Reading a nanobody interface with a bacterial SCP orthologue domain

The starting design is a nanobody that sits against a bacterial SCP orthologue domain-containing protein, using CDR3, CDR2 and nearby framework. The structures and outcomes here are all computed, with nothing measured at the bench.

Target, possibly one domain of the protein: MRDQEVLEEVKSTLALLTAKAPGRAIEVRVPPYAAVQCGDGPTHTRGTPANVIEMNAPTWLALAKGEINWADALINGDIIASGVRADLSEYLPLRIQS

Starting nanobody: QVQLVESGGGLVQAGGSLRLSCAASGRTSSLFAMGWFRQAQGKEREFVATIILDGGNTYYTNSVKGRFTISRDDATNTVYLQMNSLKPEDTAIYYCAAKKESSAVIEMGEGAYDYWGQGTQVTVSS

Computed backbone of the complex, before any changes:
Amino acid sequence: MRDQEVLEEVKSTLALLTAKAPGRAIEVRVPPYAAVQCGDGPTHTRGTPANVIEMNAPTWLALAKGEINWADALINGDIIASGVRADLSEYLPLRIQS
Amino acid sequence: QVQLVESGGGLVQAGGSLRLSCAASGRTSSLFAMGWFRQAQGKEREFVATIILDGGNTYYTNSVKGRFTISRDDATNTVYLQMNSLKPEDTAIYYCAAKKESSAVIEMGEGAYDYWGQGTQVTVSS
């Protein structure tokens, strides 16, 4: 997938996440492309976020499309998750085939 | 419409610290985010850090996490990049950048930024 196509897919799927899980409790990073905040709970405005999730774009897009699940990606070491609420499993997948 | 002026660059030994400043002037009331990019000789310009001006949320590239801190002065539209534990690999021209339109999704690419400073040289010697 070309970098621009990847950027657009990452942006659109992260936007779906913020719509499905509004809030600022969890920071989700997909470097080098984009990041969002999502999820209900206390917000943190200091430089170190309380709940952080980071992964590369192939992993994020596979999770968003339902090609892999959260538990397997976490076990495989494909996700860096820090904080007690750093869990997106209840919101995934984000895209549903009709 | 917005002008960005960087300062604080210079020569420093490895392990040392520098603090960069970026002062924004002009029509700054519409700015959503300000950040830093850097360009090493012969390399593409790369994302370093950004701060959301309303709320103060920060984002960093992996290579600077734990060493660099972006912050802002709430009273002014000035952002700072505190650079600690500097390495020769941090040698680059550092550019301040600003984004005027808000977004739920924070892009880390330079194409998302509307205004740019002229850059300040940071040189880290061993």

Residues are numbered sequentially along each chain, not by an antibody scheme. In CDR3, Val105 rests against the target's Lys11, Leu14, Ala15 and Val36, and Glu107 forms a salt bridge with Lys11. The backbones of Ile106 and Met108 hydrogen-bond to those of target strand residues Ala35 and Tyr33, and Met108 lies along target residues Pro31 to Ala34.

In CDR2, Asn57 hydrogen-bonds to the target's Gln37, and Tyr59 leans on its Glu27 and Ala35. Framework residues Asn62 and Lys65 both engage the target's Glu54, though Lys65 also lies near its like-charged Arg29. Each step mutates the current lead, the best design so far, and is compared with it.

What is your best estimate: does Val105Ile strengthen, weaken or preserve predicted binding?

Result: Strengthens, by this estimate. The CDR3 isoleucine keeps valine's contacts with the target's Lys11, Ala15 and Val36, while giving up Leu14. Its extra carbon may fill this largely nonpolar spot between helix and strand more snugly. Val105Ile is carried forward.

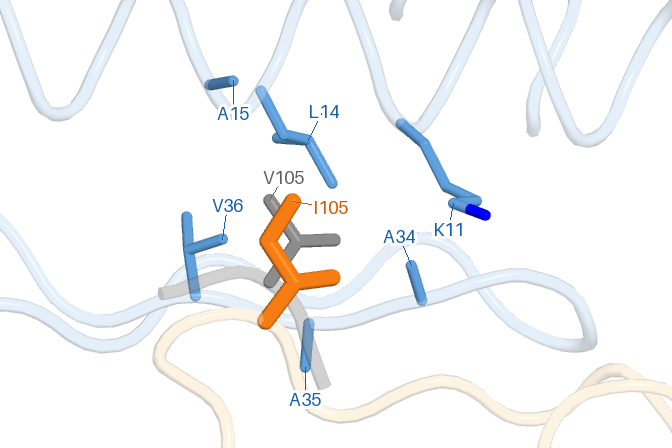
Val105Ile beside target Lys11, Leu14, Ala15 and Val36, with the old side chain gray, the new one orange and target residues blue. Only one of the repeated predictions is pictured each time, with dashes for its possible hydrogen bonds; some don't hold up in repeat predictions, and the text doesn't count them.

Is the Gly55Asp variant predicted to bind less well than the current lead?

Result: Yes, weaker binding is predicted. This CDR2 glycine only grazes the target's Thr45, Arg46 and Gly47. Aspartate still brushes Thr45 and Gly47 but finds no salt bridge. The contacts explain little, though losing glycine's backbone freedom could matter. Gly55 stays.

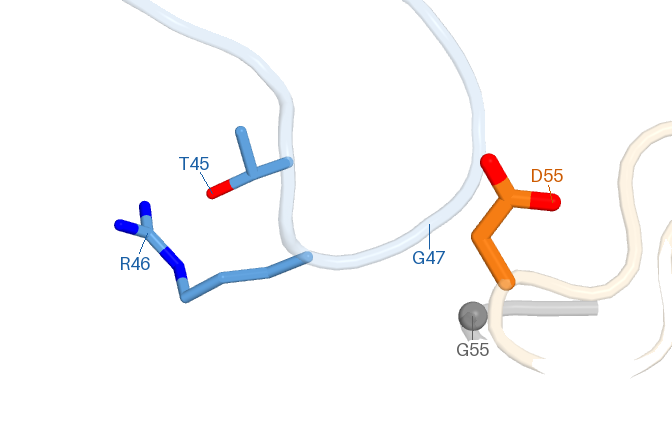
Gly55Asp with target Thr45, Arg46 and Gly47.

Should Tyr59Glu be expected to leave binding intact, or change it?

Result: Change it, much for the worse, in the prediction. In the current lead, this CDR2 tyrosine hydrogen-bonds to the target's Glu27 and rests on Glu27, Arg29 and Ala35. The variant cannot be placed reliably. Glutamate removes the ring and would bring negative charge toward Glu27, both plausible costs.

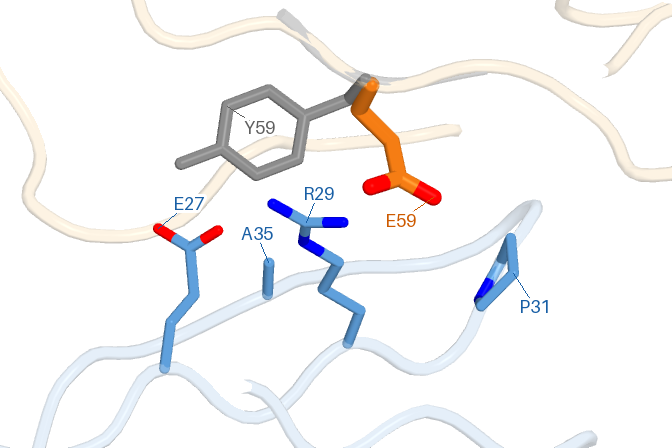
Tyr59Glu laid onto the earlier design's pose, with target Glu27, Arg29 and Ala35.

What's the predicted binding verdict on Ala104Tyr?

Result: Unfavorable, with far weaker binding expected. The CDR3 alanine only skims the target's Ala35 and Val36, and with tyrosine no dependable binding arrangement emerges. There may be too little room for a large ring, so Ala104 remains.

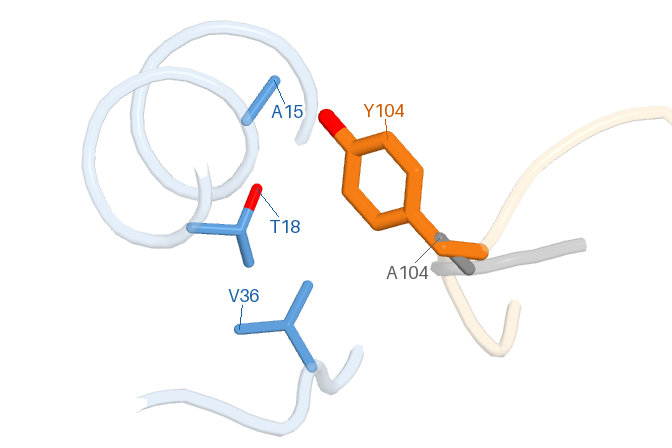
Ala104Tyr with target Ala15, Thr18 and Val36.

By your best estimate, does Glu107Asp strengthen, weaken or preserve predicted binding?

Result: Strengthens it greatly, by this estimate. Both acids at this CDR3 position lie against the target's Lys11 and form a salt bridge with it, while the binder's Met108 loses touch with target Pro31. These contacts do not account for the gain, but the shorter side chain may hold its charge in place with less flexibility. Glu107Asp joins Val105Ile in the current lead.

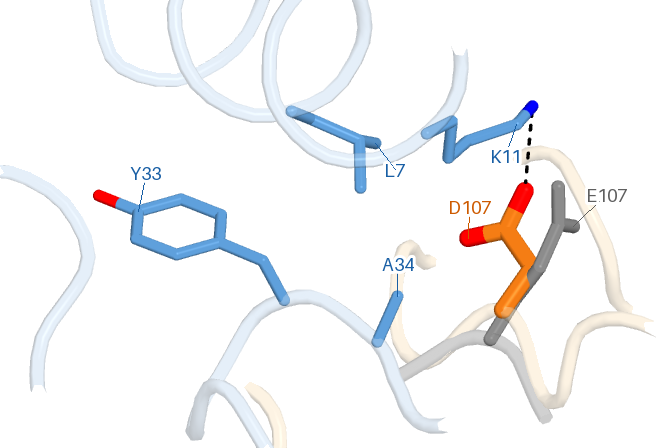
Glu107Asp with target Leu7, Lys11, Tyr33 and Ala34.

Is weaker binding expected from Ile105Ser?

Result: Yes, much weaker binding is expected. Isoleucine nestles against the target's Lys11, Ala15 and Val36, whereas the serine variant has no trustworthy placement. A small polar side chain probably leaves this nonpolar spot unfilled. Ile105 is kept.

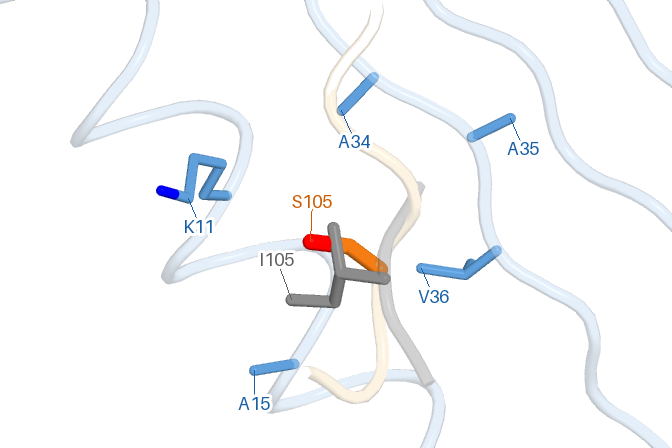
Ile105Ser with target Lys11, Ala15 and Val36.

Should we expect Tyr59Val to leave binding as it is, or change it?

Result: Change it, with a large predicted loss. Valine still touches the target's Glu27 and Ala35 but cannot hydrogen-bond to Glu27, and the binder shifts. Its Thr58 gains hydrogen bonds to target Gln37 and Gly47, and its Tyr60 backbone bonds to Arg29. Meanwhile, binder Lys65 loses its salt bridge to Glu54, and Ile106 stops resting on Ala35. The new bonds evidently do not compensate, and Tyr59 stays.

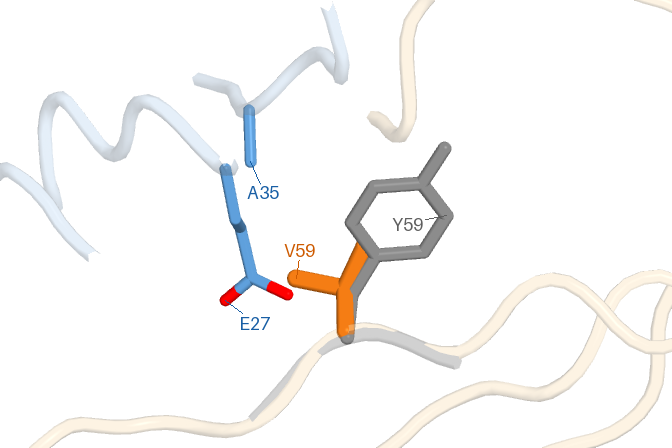
Tyr59Val with target Glu27 and Ala35, the old binder laid onto the new pose.

What's the computed verdict on Tyr59Lys?

Result: Unfavorable, with much weaker binding predicted. Lysine could in principle pair with the target's Glu27, tyrosine's hydrogen-bond partner, yet no reliable complex is found. A complementary charge seems a poor substitute for the ring's fit against Glu27 and Ala35.

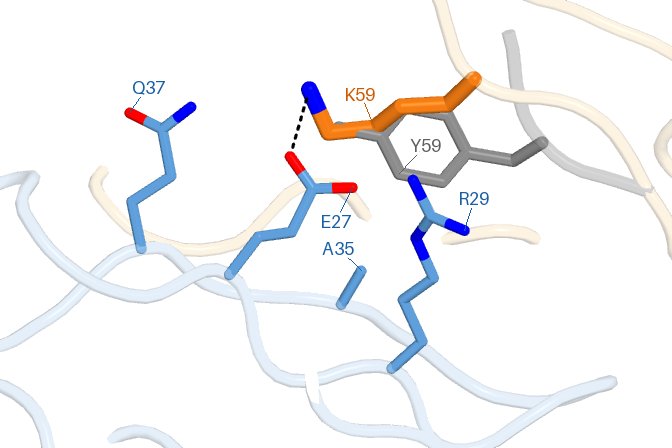
Tyr59Lys with target Glu27, Arg29, Ala35 and Gln37.

Would you estimate that Asn57Gly strengthens, weakens or preserves modelled binding?

Result: Weakens it sharply, by this estimate. In the current lead, this CDR2 asparagine makes only glancing contact with the target's Glu27, Gln37, Gly47 and Thr48, and glycine retains just Gln37. Such light contacts hardly explain the drop; asparagine may also help shape the loop. It stays.

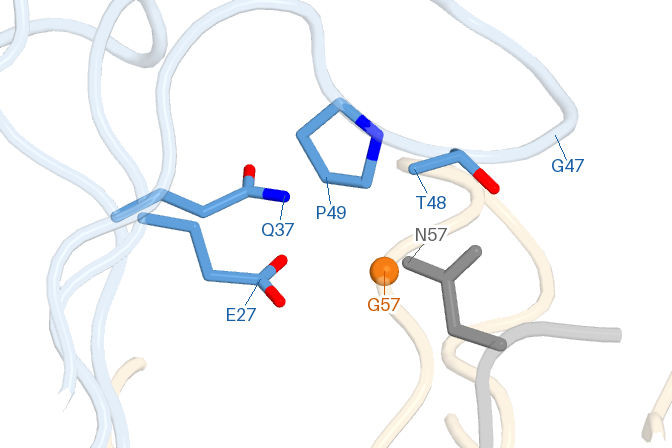
Asn57Gly with target Glu27, Gln37, Gly47 and Thr48.

Would the Ile106Tyr variant be expected to bind less well than the current lead?

Result: Yes, far weaker binding is predicted. This CDR3 isoleucine lies against the target's Ala35 and shares a backbone hydrogen bond with it. With tyrosine, the binder's position becomes uncertain. Tyrosine has the same backbone groups, so its bulk, or the loss of a branched side chain suited to strands, may disturb the pairing.

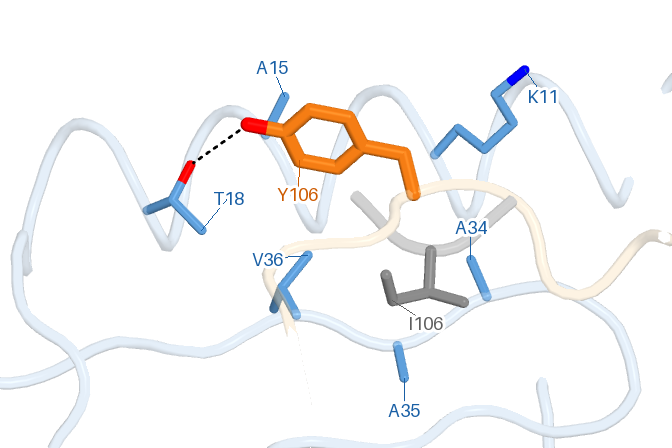
Ile106Tyr with target Ala34, Ala35 and Val36.

With Asp107 now in place, should Tyr59Glu be expected to leave binding intact, or change it?

Result: Change it, again much for the worse, as modelled. Tyrosine's hydrogen bond to the target's Glu27 and its contact with Ala35 give way to no credible docking. The improvement in CDR3 apparently cannot offset this loss in CDR2.

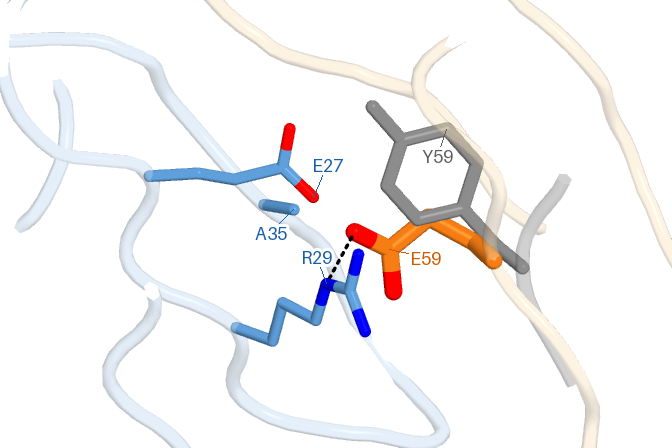
Tyr59Glu with target Glu27, Arg29 and Ala35.

What's the predicted binding verdict on Tyr59Leu?

Result: Unfavorable, with a large loss expected. Leucine offers nonpolar bulk for the target's Ala35, but no flat ring and no hydroxyl for Glu27, and the variant cannot be positioned with confidence. Hydrophobicity alone appears insufficient.

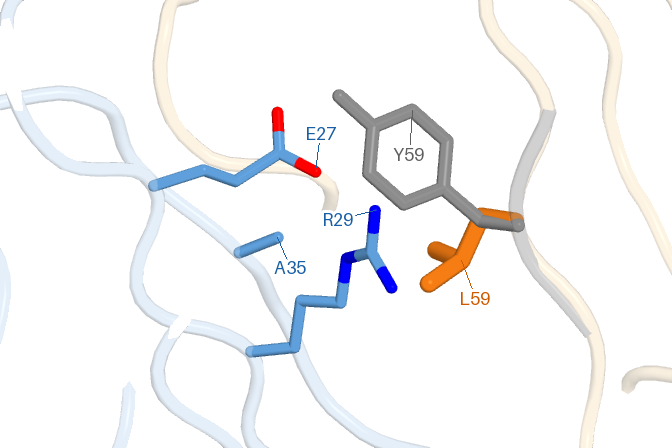
Tyr59Leu laid onto the earlier design's pose, with target Glu27, Arg29 and Ala35.

What is your best estimate for Asp107Tyr: is predicted binding stronger, weaker or preserved?

Result: Much weaker, by this estimate. Tyrosine cannot reproduce aspartate's salt bridge with the target's Lys11, and no convincing complex forms in the model. Both acids are accommodated here, suggesting that charge matters, though the ring's size may also hurt. Asp107 is retained.

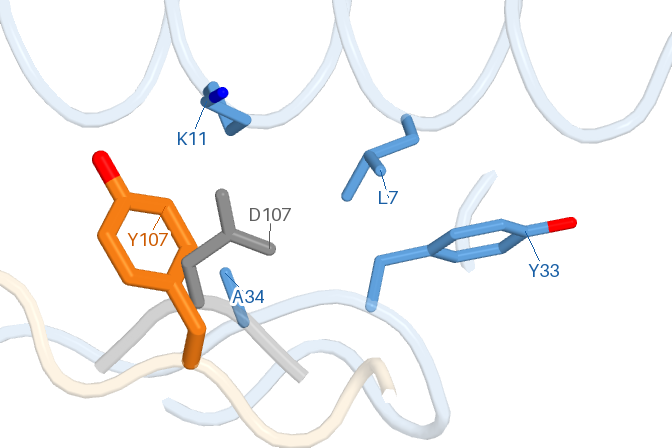
Asp107Tyr with target Leu7, Lys11, Tyr33 and Ala34.

Is Tyr59Asn predicted to bind less well than the current lead?

Result: Yes, much poorer binding is expected, and the placement is unreliable. Asparagine can donate hydrogen bonds but is probably too short to reach the target's Glu27 and cover Ala35 as tyrosine does. Acidic, basic, aliphatic and small polar replacements all fall short, which suggests that tyrosine's combination of ring, reach and hydroxyl is what suits the site.

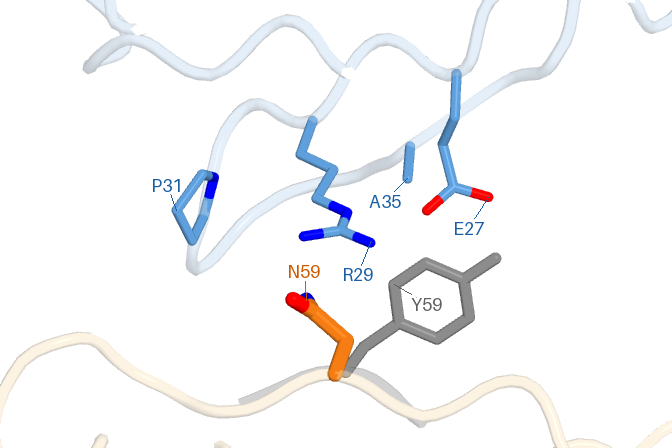
Tyr59Asn laid onto the earlier design's pose, with target Glu27, Arg29 and Ala35.

Should Ala104Pro be expected to leave binding intact, or change it?

Result: Leave it essentially intact, in the prediction. Like alanine, proline just brushes the target's Ala35 and Val36. The loop seems to accept a compact residue here, even a rigid one, where bulky tyrosine fares badly. With no clear gain, Ala104 stays.

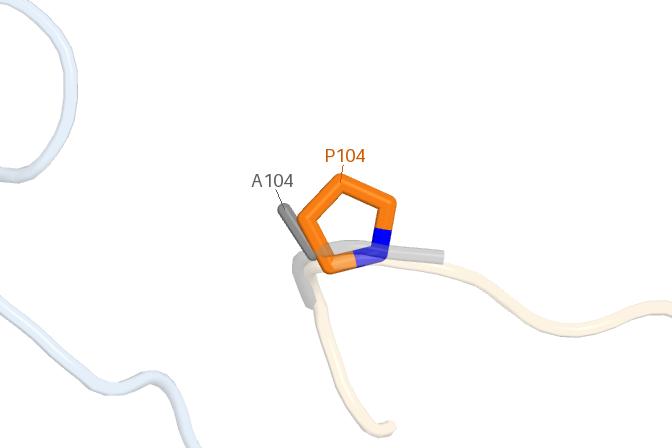
Ala104Pro, with no target residue close enough to be drawn.

What's the computed verdict on Asn57Asp?

Result: Unfavorable, with far weaker binding predicted. Neutral asparagine sits lightly against the target's Glu27, whereas aspartate puts a negative charge beside it. The binder's Lys65 also comes close to the like-charged target Arg29. Repulsion is a likely contributor, though the loss with glycine suggests that asparagine offers more than neutrality.

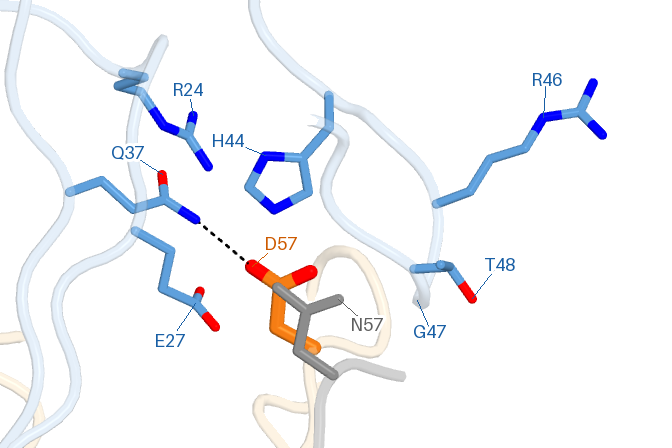
Asn57Asp with target Arg24, Glu27, Gln37 and Gly47.

By your best estimate, does Ile105Leu strengthen, weaken or preserve computed binding?

Result: Preserves it, by this estimate. Leucine keeps the target's Lys11 and Val36 and trades Ala15 for Ala34. Nonpolar bulk of this size seems to matter more than its exact branching. The current lead keeps Ile105.

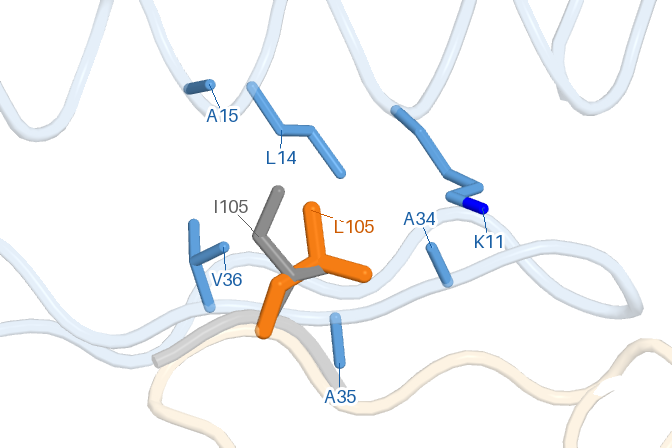
Ile105Leu with target Lys11, Ala15, Ala34 and Val36.

Would the Met108Phe variant be expected to bind less well than the current lead?

Result: No; better binding is predicted. At this CDR3 position, phenylalanine keeps methionine's contacts with the target's Pro32, Tyr33 and Ala34, along with the backbone hydrogen bond to Tyr33. It also reaches Ala35, which the binder's Ile106 no longer rests on. A broad, rigid ring probably covers this nonpolar stretch better than a flexible chain. Met108Phe is carried forward.

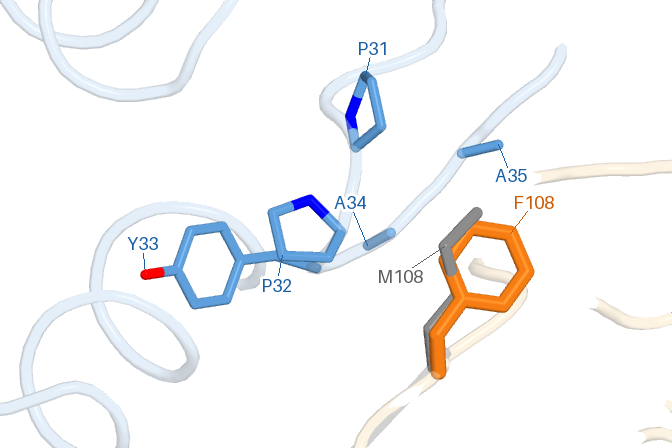
Met108Phe with target Pro32, Tyr33, Ala34 and Ala35.

The best design overall is Val105Ile/Glu107Asp/Met108Phe. It is predicted to bind far better than the start, with a confidently modelled interface.

Final nanobody: QVQLVESGGGLVQAGGSLRLSCAASGRTSSLFAMGWFRQAQGKEREFVATIILDGGNTYYTNSVKGRFTISRDDATNTVYLQMNSLKPEDTAIYYCAAKKESSAIIDFGEGAYDYWGQGTQVTVSS

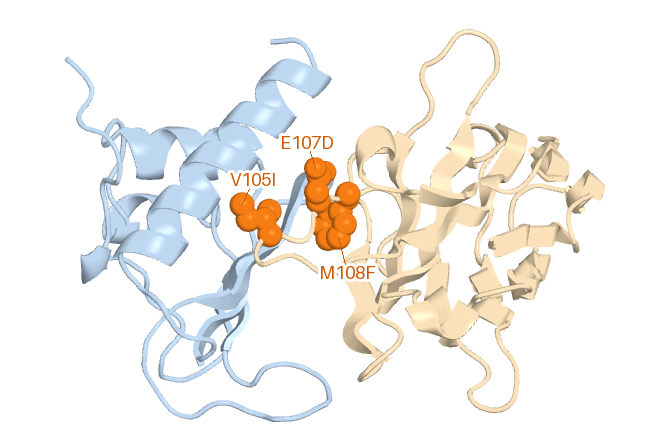
The whole final complex, with the target pale blue, the binder pale orange and the side chains that differ from the start as orange spheres.

For this target, the predictions favor a CDR3 whose backbone pairs with the strand at Tyr33 and Ala35. On the binder, they favor isoleucine or leucine at 105, against the target helix at Lys11; isoleucine kept at 106; aspartate over glutamate at 107, for the salt bridge to Lys11; and phenylalanine at 108, covering target Pro32 to Ala35. Position 104 does best with something compact, alanine or proline.

In CDR2, they favor keeping Gly55, Asn57 and Tyr59. In the final model, the latter two hydrogen-bond to the target's Glu27, and Tyr59 also rests on Arg29 and Ala35. The binder's framework adds Phe47 against target Pro32, Asn62 against Pro31 and a salt bridge from Lys65 to Glu54, though these positions are untested.

The predictions argue against acids at binder positions 55, 57 and 59, glycine at 57, serine at 105, and tyrosine at 104, 106 or 107. Every replacement tried for Tyr59 is predicted to cost heavily, although no other aromatic is among them.